# Side-chain substitutions in a minibinder designed against Clostridia RecO

A tryptophan, the only one in the target sequence, sat in a helix near the C-terminus, at a site it shared with phenylalanines, aliphatic residues and several arginines. The target was the DNA repair protein RecO from Clostridia (the sequence may represent one domain), and the binder was a 65-residue design with four helices. All structures and binding effects described here were computed, and none was measured.

Target sequence: MTGAPAEARCIYIMLSRTNTGIGRIIRLFLRTSRYNHVSAALDGRLFLLYSFSRARKDSPFSGGFVQEYPSRYLAMGQNVEVKVFRVPLCAQEYSTVLNKLSYCRAHRKEMLYNLLDAILLPFHKRYPLADAYTCLAFSAYLLGMEDVSSIGALEERLAPHLIYEGDLRSVIPYDKTVAAEAEERTYFERRGRIAAVRDFFALCGGLWARRAGF

Starting binder sequence: MEEKYIDEFMKFLEKNNLLDKLEKFIEGELTSDEKFELTVELKKYFKKYPKNGYFDFFLLIFLAI

Folding the sequences together gives this model.
């Protein structure tokens, strides 16, 4: 796993403008950037992305750690404006990224979207909580750049690593006939409005329990 | 908040016809007047069960977003 060749040891960061993020919160990111979402990948084809976002299309607050597949962004055939950065990593940094992702997968039920951190975004302030992230905070955590406080700041920091800016459809050859992963199918499964409201209360309740002392 | 308290609160919302408004809030479709009205109704419920700081925390989040 950590034995990848030096050329393959990198992390890709994708900034995007989408409606796949946590409800009502993604507009706060647009106050400081033209992008409202941040995802990370280990493969330059960007078929599997990692972030903190909604888990279900019809439940805007069903949020936590997600594995994002192309259908989440491209199923409706729409343009998705992106910037993609390729950040080379040393062996230790790469191993750390893999361990962080492994931890998130193993503890998926405990991973929460950090609404408190998101609310402070327009004020350029951070509110870290255990096992809770925004999309921005998670990519910053993977990169070891936890001092960034906006997508714009991240974009500026990563500028030397830019490899693509434009329409996501030109980067990912999306094919509806490709077999969908279980999590990809789950995103589109309808659970109804009661579940969506319950997801909001559950998220708030989880964050209440995690709130650190000041 | 414990799962059982979420269930009881959901029943309150259904009984008092507040679920539709909260769904509209979540979808981003609630007007400013409707949000104010919903806030008033939620505060009434929270006053009846005042011992849990979660409800104050929930209102903070609700009003901030």
């Amino acid at each position: 796993m950590t034995g990848a060749p030096a050329e393959a040891r990198c992390i890709y960061i994708m900034l995007s403008r989408t409606n796949t993020g946590i409800g009502r919160i993604i507009r706060l990111f647009l106050r400081t950037s033209r992008y409202n979402h941040v995802s990370a990948a280990l493969d330059g084809r960007l078929f599997l992305l990692y972030s903190f976002s909604r888990a279900r299309k019809d439940s805007p607050f069903s949020g936590g750690f997600v594995q994002e597949y192309p259908s989440r962004y491209l199923a409706m055939g729409q343009n998705v404006e992106v910037k993609v950065f390729r950040v080379p990593l040393c062996a230790q940094e790469y191993s750390t990224v893999l361990n962080k992702l492994s931890y998130c997968r193993a503890h998926r039920k405990e991973m929460l979207y950090n609404l408190l951190d998101a609310i402070l975004l327009p004020f350029h302030k951070r509110y870290p909580l255990a096992d809770a992230y925004t999309c921005l905070a998670f990519s910053a955590y993977l990169l070891g750049m936890e001092d960034v406080s906006s997508i714009g700041a991240l974009e500026e920091r990563l500028a030397p690593h830019l490899i693509y800016e434009g329409d996501l459809r030109s980067v990912i050859p999306y094919d509806k006939t490709v077999a969908a992963e279980a999590e990809e199918r789950t995103y589109f499964e309808r659970r109804g409005r009661i579940a969506a409201v319950r997801d909001f209360f559950a998220l708030c309740g989880g964050l209440w329990a995690r709130r650190a002392g000041f | 908040m414990e799962e059982k308290y979420i269930d009881e609160f959901m029943k309150f919302l259904e009984k008092n016809n507040l679920l539709d408004k909260l769904e509209k809030f979540i979808e981003g479709e609630l007007t400013s007047d409707e949000k104010f009205e919903l806030t008033v109704e939620l505060k009434k419920y929270f006053k009846k069960y005042p011992k849990n700081g979660y409800f104050d925390f929930f209102l903070l989040i609700f009003l901030a977003i």

In the starting model, binder helices 1 and 2 lay against the target stretch from R193 to A202, with helix 2 also reaching R24, P60 and F61. Helix 4 and the binder's tail met the target from F200 to R211, along with L116, I119 and residues around R24. Each trial was compared with the parent sequence, meaning the best design up to that point. Substituted positions always refer to the binder.

## Trial 1

The first substitution was F to L at position 25, in helix 2, where the ring rested against target R24 and F200 and the backbone hydrogen-bonded to R24. Predicted affinity fell sharply, and the parent was retained. Leucine made no stable contact, and binder I65 also lost its hold on R24. A smaller, branched side chain probably could not replace a flat ring against an arginine and a phenylalanine.

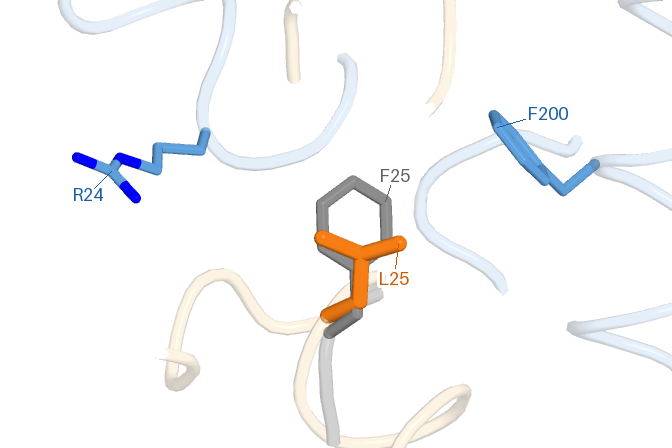
F to L at position 25 beside target R24 and F200, with the old side chain in gray, the new one in orange and target residues in blue. Here and below, any dashes link polar atoms that lie close in one sampled model; the discussion ignores those that don't recur across predictions.

## Trial 2

Two substitutions were combined: F to G at position 9 (helix 1) and F to M at position 58 (helix 4). Both rings had touched target F201, and F58 also met F200 and C204. The pair lowered predicted affinity and was discarded. Glycine lost the contact, while methionine kept F201 and C204 but not F200, which binder F62 now touched. Reduced cover of the target's aromatic rings could explain the loss, as could glycine's poor helix propensity.

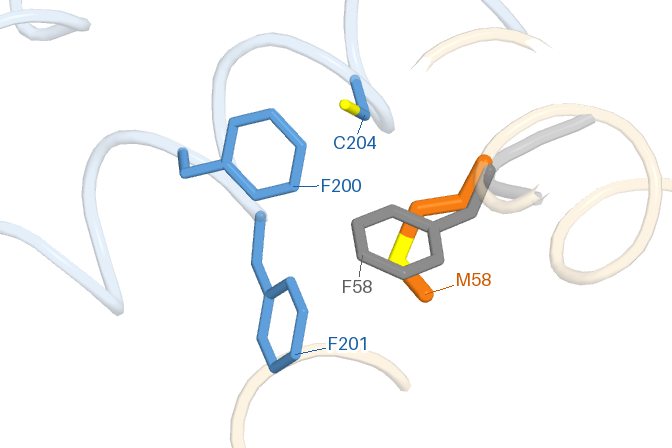
F to M at position 58, with target F200, F201 and C204.

## Trial 3

Position 7, in helix 1, was changed from D to A, replacing an aspartate that formed a salt bridge with target R198. Predicted affinity was essentially unchanged, so the parent stayed. Alanine made no lasting contact, and the bridge from binder D20 to target R193 disappeared too. These ion pairs apparently contributed little, as is common where water competes for the charges.

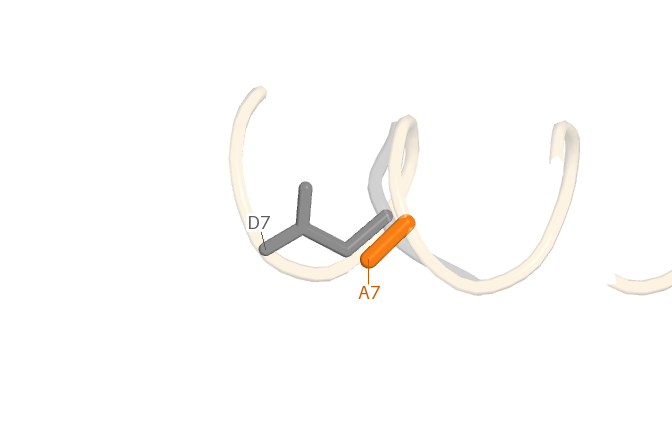
D to A at position 7, with the old binder laid onto the new pose and no target residue near enough to be drawn.

## Trial 4

In helix 2, I was changed to P at position 26. The isoleucine had bridged target P60 and F61, in a loop, and V197 and F200, in a helix. A large fall in predicted affinity followed, and the variant was dropped. It could not be placed reliably on the target. Proline lacks a backbone amide hydrogen and likely distorted the helix while also removing nonpolar bulk.

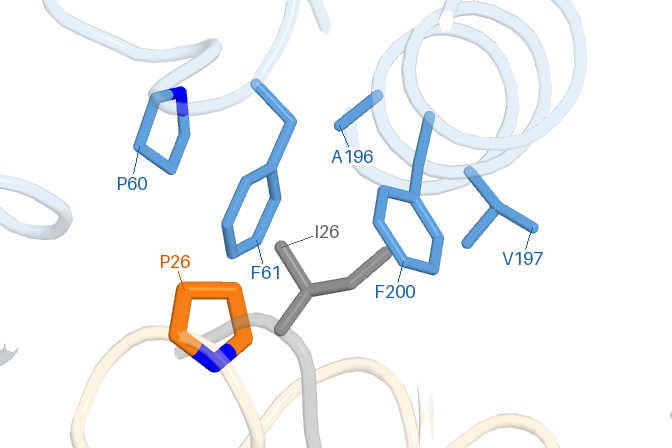
I to P at position 26, with target P60, F61, A196, V197 and F200.

## Trial 5

This trial paired E to K at position 3 with F to K at position 25. E3 had formed a salt bridge with target R198, and F25 had lain against R24 and F200. Predicted affinity dropped steeply, leaving the parent in place. K3 had no persistent partner, K25 brought a positive charge close to R24, and binder I65 lost its packing on R24 and I119. Repulsion may have contributed, but trial 1 suggested that losing the ring was costly enough alone.

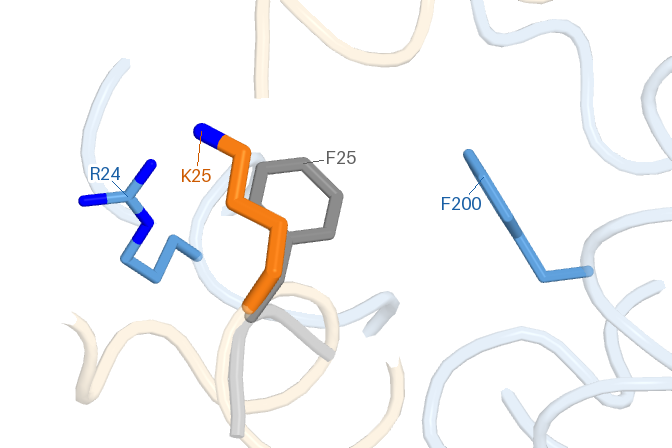
F to K at position 25, with target R24 and F200.

## Trial 6

The substitutions were D to E at position 20 and I to L at position 65. D20, in helix 2, had paired with target R193. The terminal I65 had touched R24, I25, F61, I119 and F200, with backbone hydrogen bonds to R24 and R27. Predicted affinity held about level, and neither change was kept. E20 formed no bridge. L65 gave up the R27 bond and the packing on R24 but retained the nonpolar partners, which may have been what mattered.

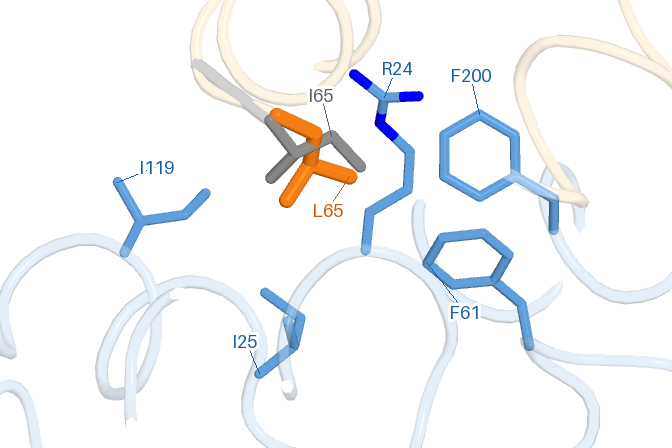
I to L at position 65, with target R24, I25, F61, I119 and F200.

## Trial 7

F was changed to M at position 57, in helix 4, where the ring lay among target L116, C204, L207, W208 and R211. Predicted affinity rose, and this variant became the parent sequence. Methionine kept all those partners except L207. Binder I61 gained target L115, while E3 lost its bridge to R198. A flexible nonpolar chain may have let the helix settle better than a rigid ring did.

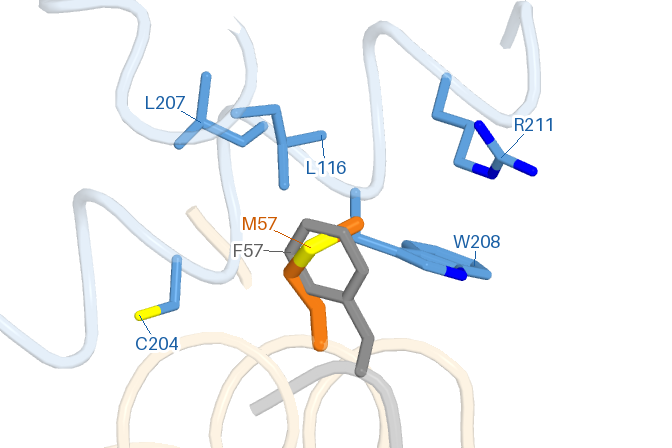
F to M at position 57, with target L116, C204, L207, W208 and R211.

## Trial 8

L to Y at position 19 was tested with G to F at position 53. L19, in helix 2, had touched target I194 and V197, whereas G53, in helix 4, only grazed W208. The variant had much lower predicted affinity and was set aside. No dependable binding pose emerged. Either new ring might have been too bulky for its space, and their effects could not be separated.

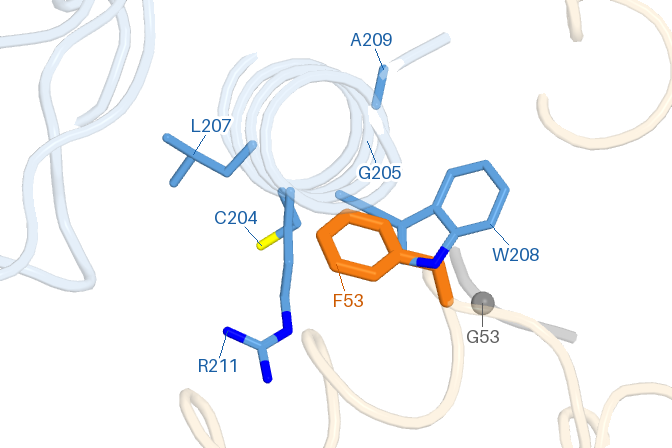
G to F at position 53, laid onto the earlier design's pose, with target residues including C204, G205, W208 and R211.

## Trial 9

D to E at position 20 returned, now with Y to M at position 54. In the current parent, D20 had no stable target contact, and Y54, in helix 4, lay against target G205 and W208. Together they raised predicted affinity, and both were carried forward. E20 remained unengaged, while M54 kept the tyrosine's partners and added F201. The contacts pointed to methionine fitting over the glycine between two target rings, although that substitution was never tested alone.

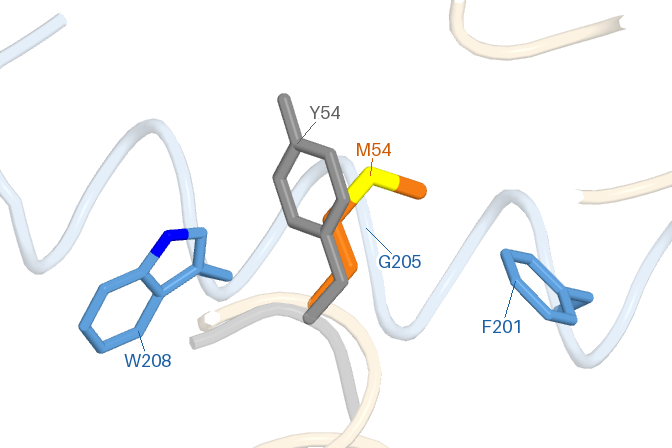
Y to M at position 54, with target F201, G205 and W208.

## Trial 10

Two methionines were replaced, M to R at position 10 and M to K at position 57. M10, in helix 1, had touched target V197 and R198, and M57 had met L116, C204, W208 and R211. Predicted affinity fell far below that of the parent, which was kept. The modelled pose was too uncertain to yield contacts. Both substitutions placed positive charge where nonpolar packing had adjoined a target arginine, a plausible mismatch.

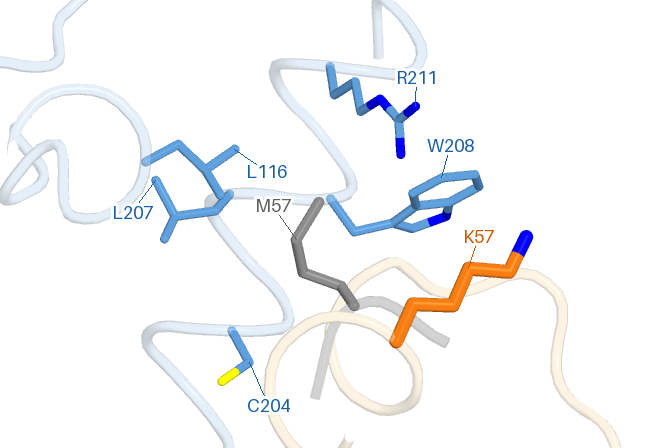
M to K at position 57, laid onto the earlier design's pose, with target L116, C204, L207, W208 and R211.

## Trial 11

Position 58, whose ring contacted target F200, F201 and C204, was changed from F to V. The result was a steep fall in predicted affinity, and phenylalanine was retained. Valine, like methionine in trial 2, missed F200. Packing around target F201 also shifted, with binder I6, M54 and F55 leaving it and M1 and L22 arriving. The position appeared to need a ring broad enough to span both target phenylalanines.

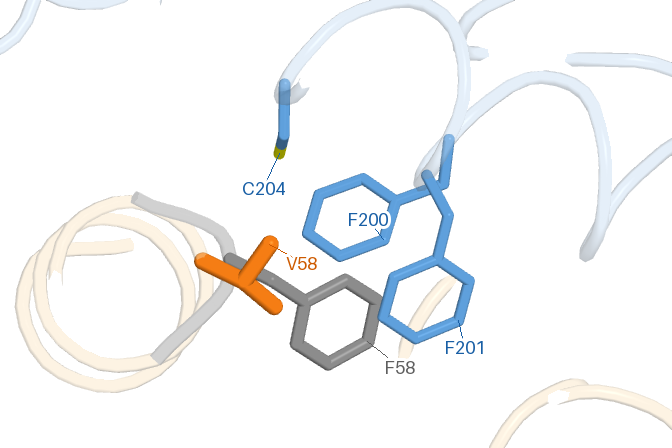
F to V at position 58, with target F200, F201 and C204.

## Trial 12

F to I at position 25 was combined with M to K at position 54. In this parent, F25 rested on target F200, and M54 on F201, G205 and W208. Predicted affinity declined greatly, so the parent was unchanged. The model gave no trustworthy placement. Loss of the ring and a charge on a nonpolar patch were both possible causes.

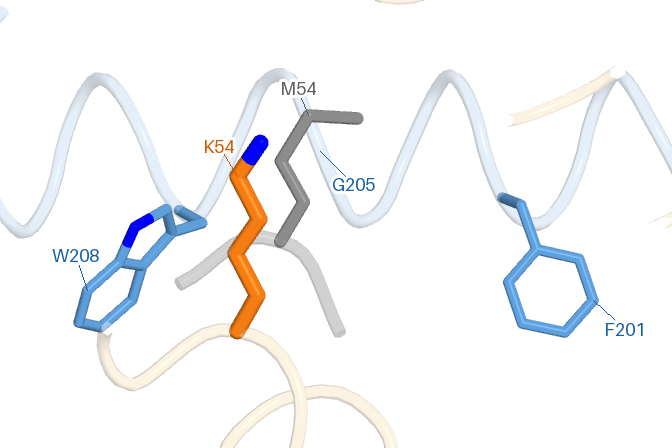
M to K at position 54, with target F201, G205 and W208.

## Trial 13

In helix 1, I was changed to T at position 6, which touched target R198 and F201. Predicted affinity hardly moved, and isoleucine stayed. Threonine kept both contacts, suggesting that a smaller, more polar side chain with the same branching sufficed.

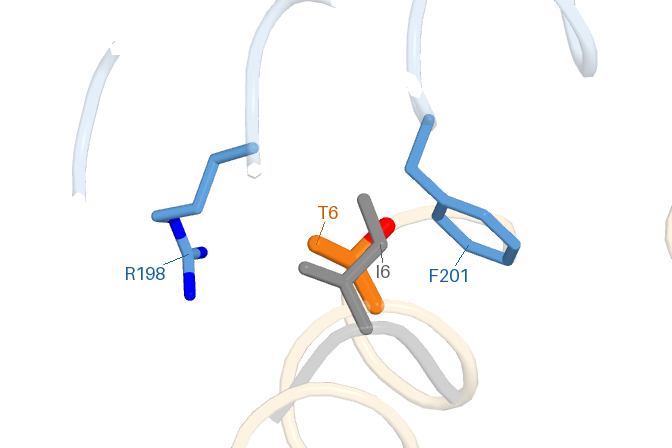
I to T at position 6, with target R198 and F201.

## Trial 14

F to I at position 25 was next paired with E to G at position 27, also in helix 2. F25 had touched target F200, while E27 only brushed D58 and P60. Predicted affinity fell heavily, and the pair was rejected. Neither new residue held a contact, and binder M54, M57 and I65 lost target F201, R211 and I119, respectively. The result matched the other replacements of F25, though glycine may also have loosened the helix.

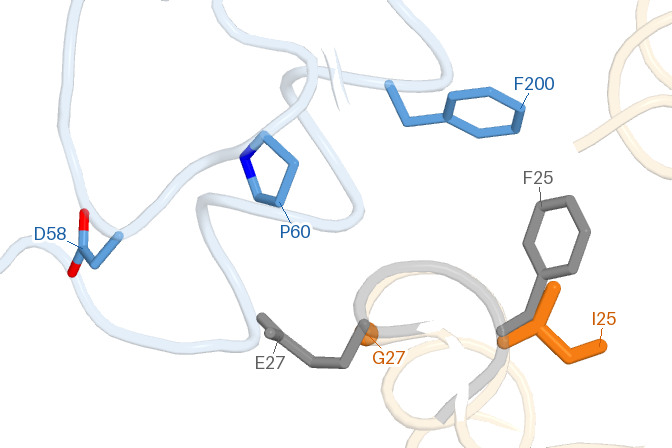
F to I at position 25 and E to G at position 27, with target D58, P60 and F200.

## Trial 15

Two glutamates were replaced, E to M at position 2 and E to A at position 23. E2, in helix 1, had no regular partner, while E23, in helix 2, packed against target R193 and formed a salt bridge with it. Predicted affinity increased, giving a new parent sequence with both substitutions. M2 reached target A202 and G205, A23 still touched R193, and binder E27 took over the bridge. Binder M57 lost target C204, and I65 lost I25. Added nonpolar cover by M2 offered one explanation, but neither substitution was isolated.

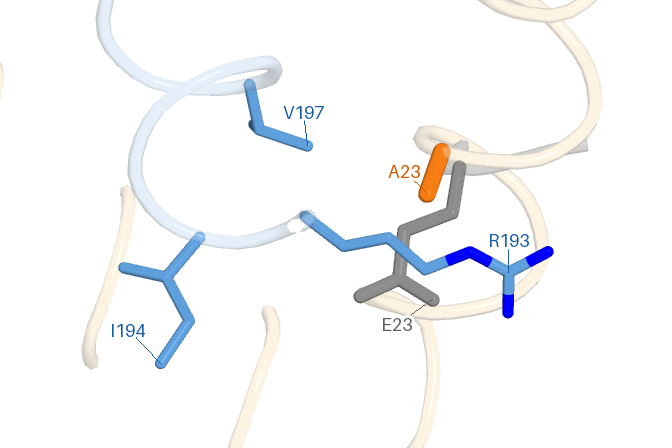
E to A at position 23, with target R193, I194 and V197.

## Trial 16

Position 6, now touching target R198, F201 and A202, was changed from I to Y. There was no appreciable change in predicted affinity, and the parent stood. Tyrosine kept R198 and F201 but not A202. Gains elsewhere, including binder M2 on target W208, may have offset losses such as binder M10 on I194 and V197. As with threonine, the position seemed tolerant.

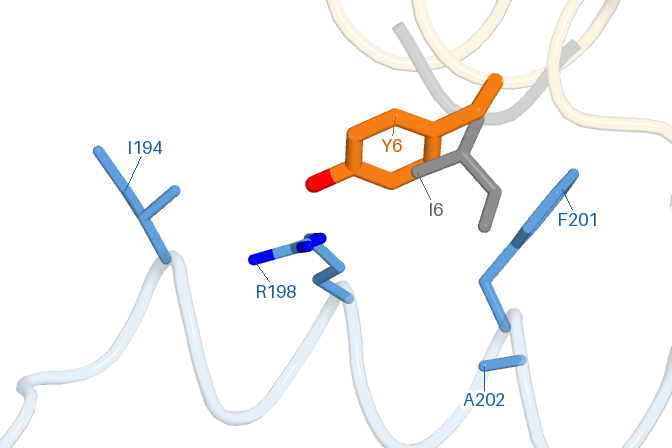
I to Y at position 6, with target I194, R198, F201 and A202.

## Trial 17

I to L at position 26 accompanied I to F at position 61. I26 had contacted target P60, F61, V197 and F200, and I61, in helix 4, had met L115, L116, I119, F200 and C204. Predicted affinity fell by a wide margin, and neither was adopted. Leucine lost P60, while the new ring kept the isoleucine's partners and added L207. Binder F25, however, lost both R24 and F200. Either change in shape might have displaced it, so extra contact at one position did not ensure a better interface.

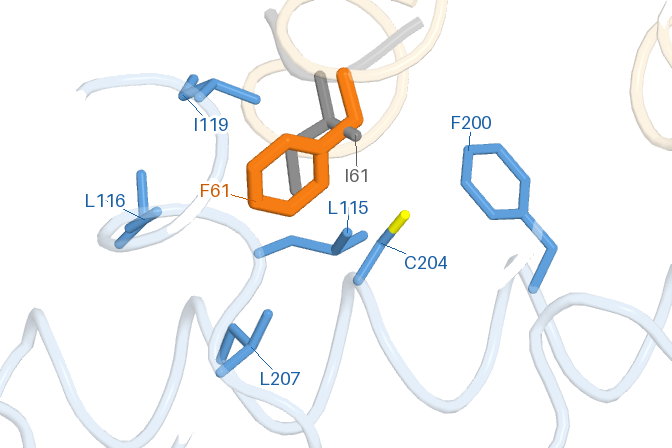
I to F at position 61, with target L115, L116, I119, F200, C204 and L207.

## Final design and what the predictions favored

The best design came from trial 15. It carried E to M at position 2, D to E at 20, E to A at 23, Y to M at 54 and F to M at 57. Its interface was modelled with confidence, and its predicted affinity was far above that of the starting design.

Final binder sequence: MMEKYIDEFMKFLEKNNLLEKLAKFIEGELTSDEKFELTVELKKYFKKYPKNGMFDMFLLIFLAI

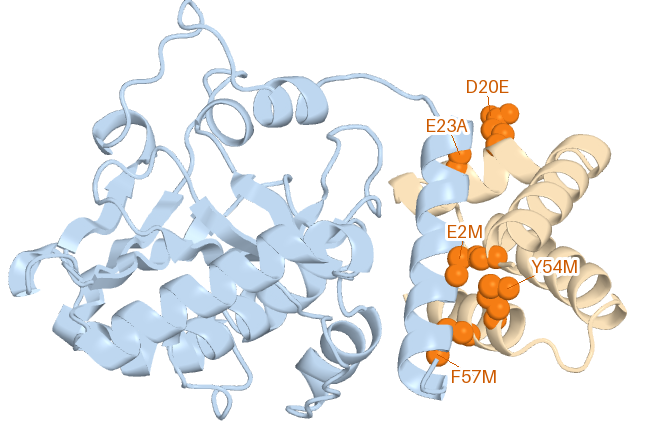
The final complex, with the target in pale blue, the binder in pale orange and side chains that differ from the start as orange spheres.

The predictions favored close nonpolar packing around target F200 and F201, with phenylalanine at binder positions 25 and 58 having the clearest support. They also favored keeping isoleucine at 26 and 61, and nonpolar side chains at 9, 10 and 19, although most of that evidence came from paired substitutions. Methionine was preferred at 57, beside target W208, and featured in improved pairs at 54 and 2. Position 6 accepted varied side chains, position 65 appeared to tolerate leucine, and the salt bridges from 7 and 20 seemed dispensable.

The predictions argued against smaller side chains at 25 or 58 and against proline at 26. Less certainly, because the changes came in pairs, they disfavored positive charge at 10, 25, 54 or 57, glycine at 9 or 27, and new aromatic bulk at 19, 53 or 61.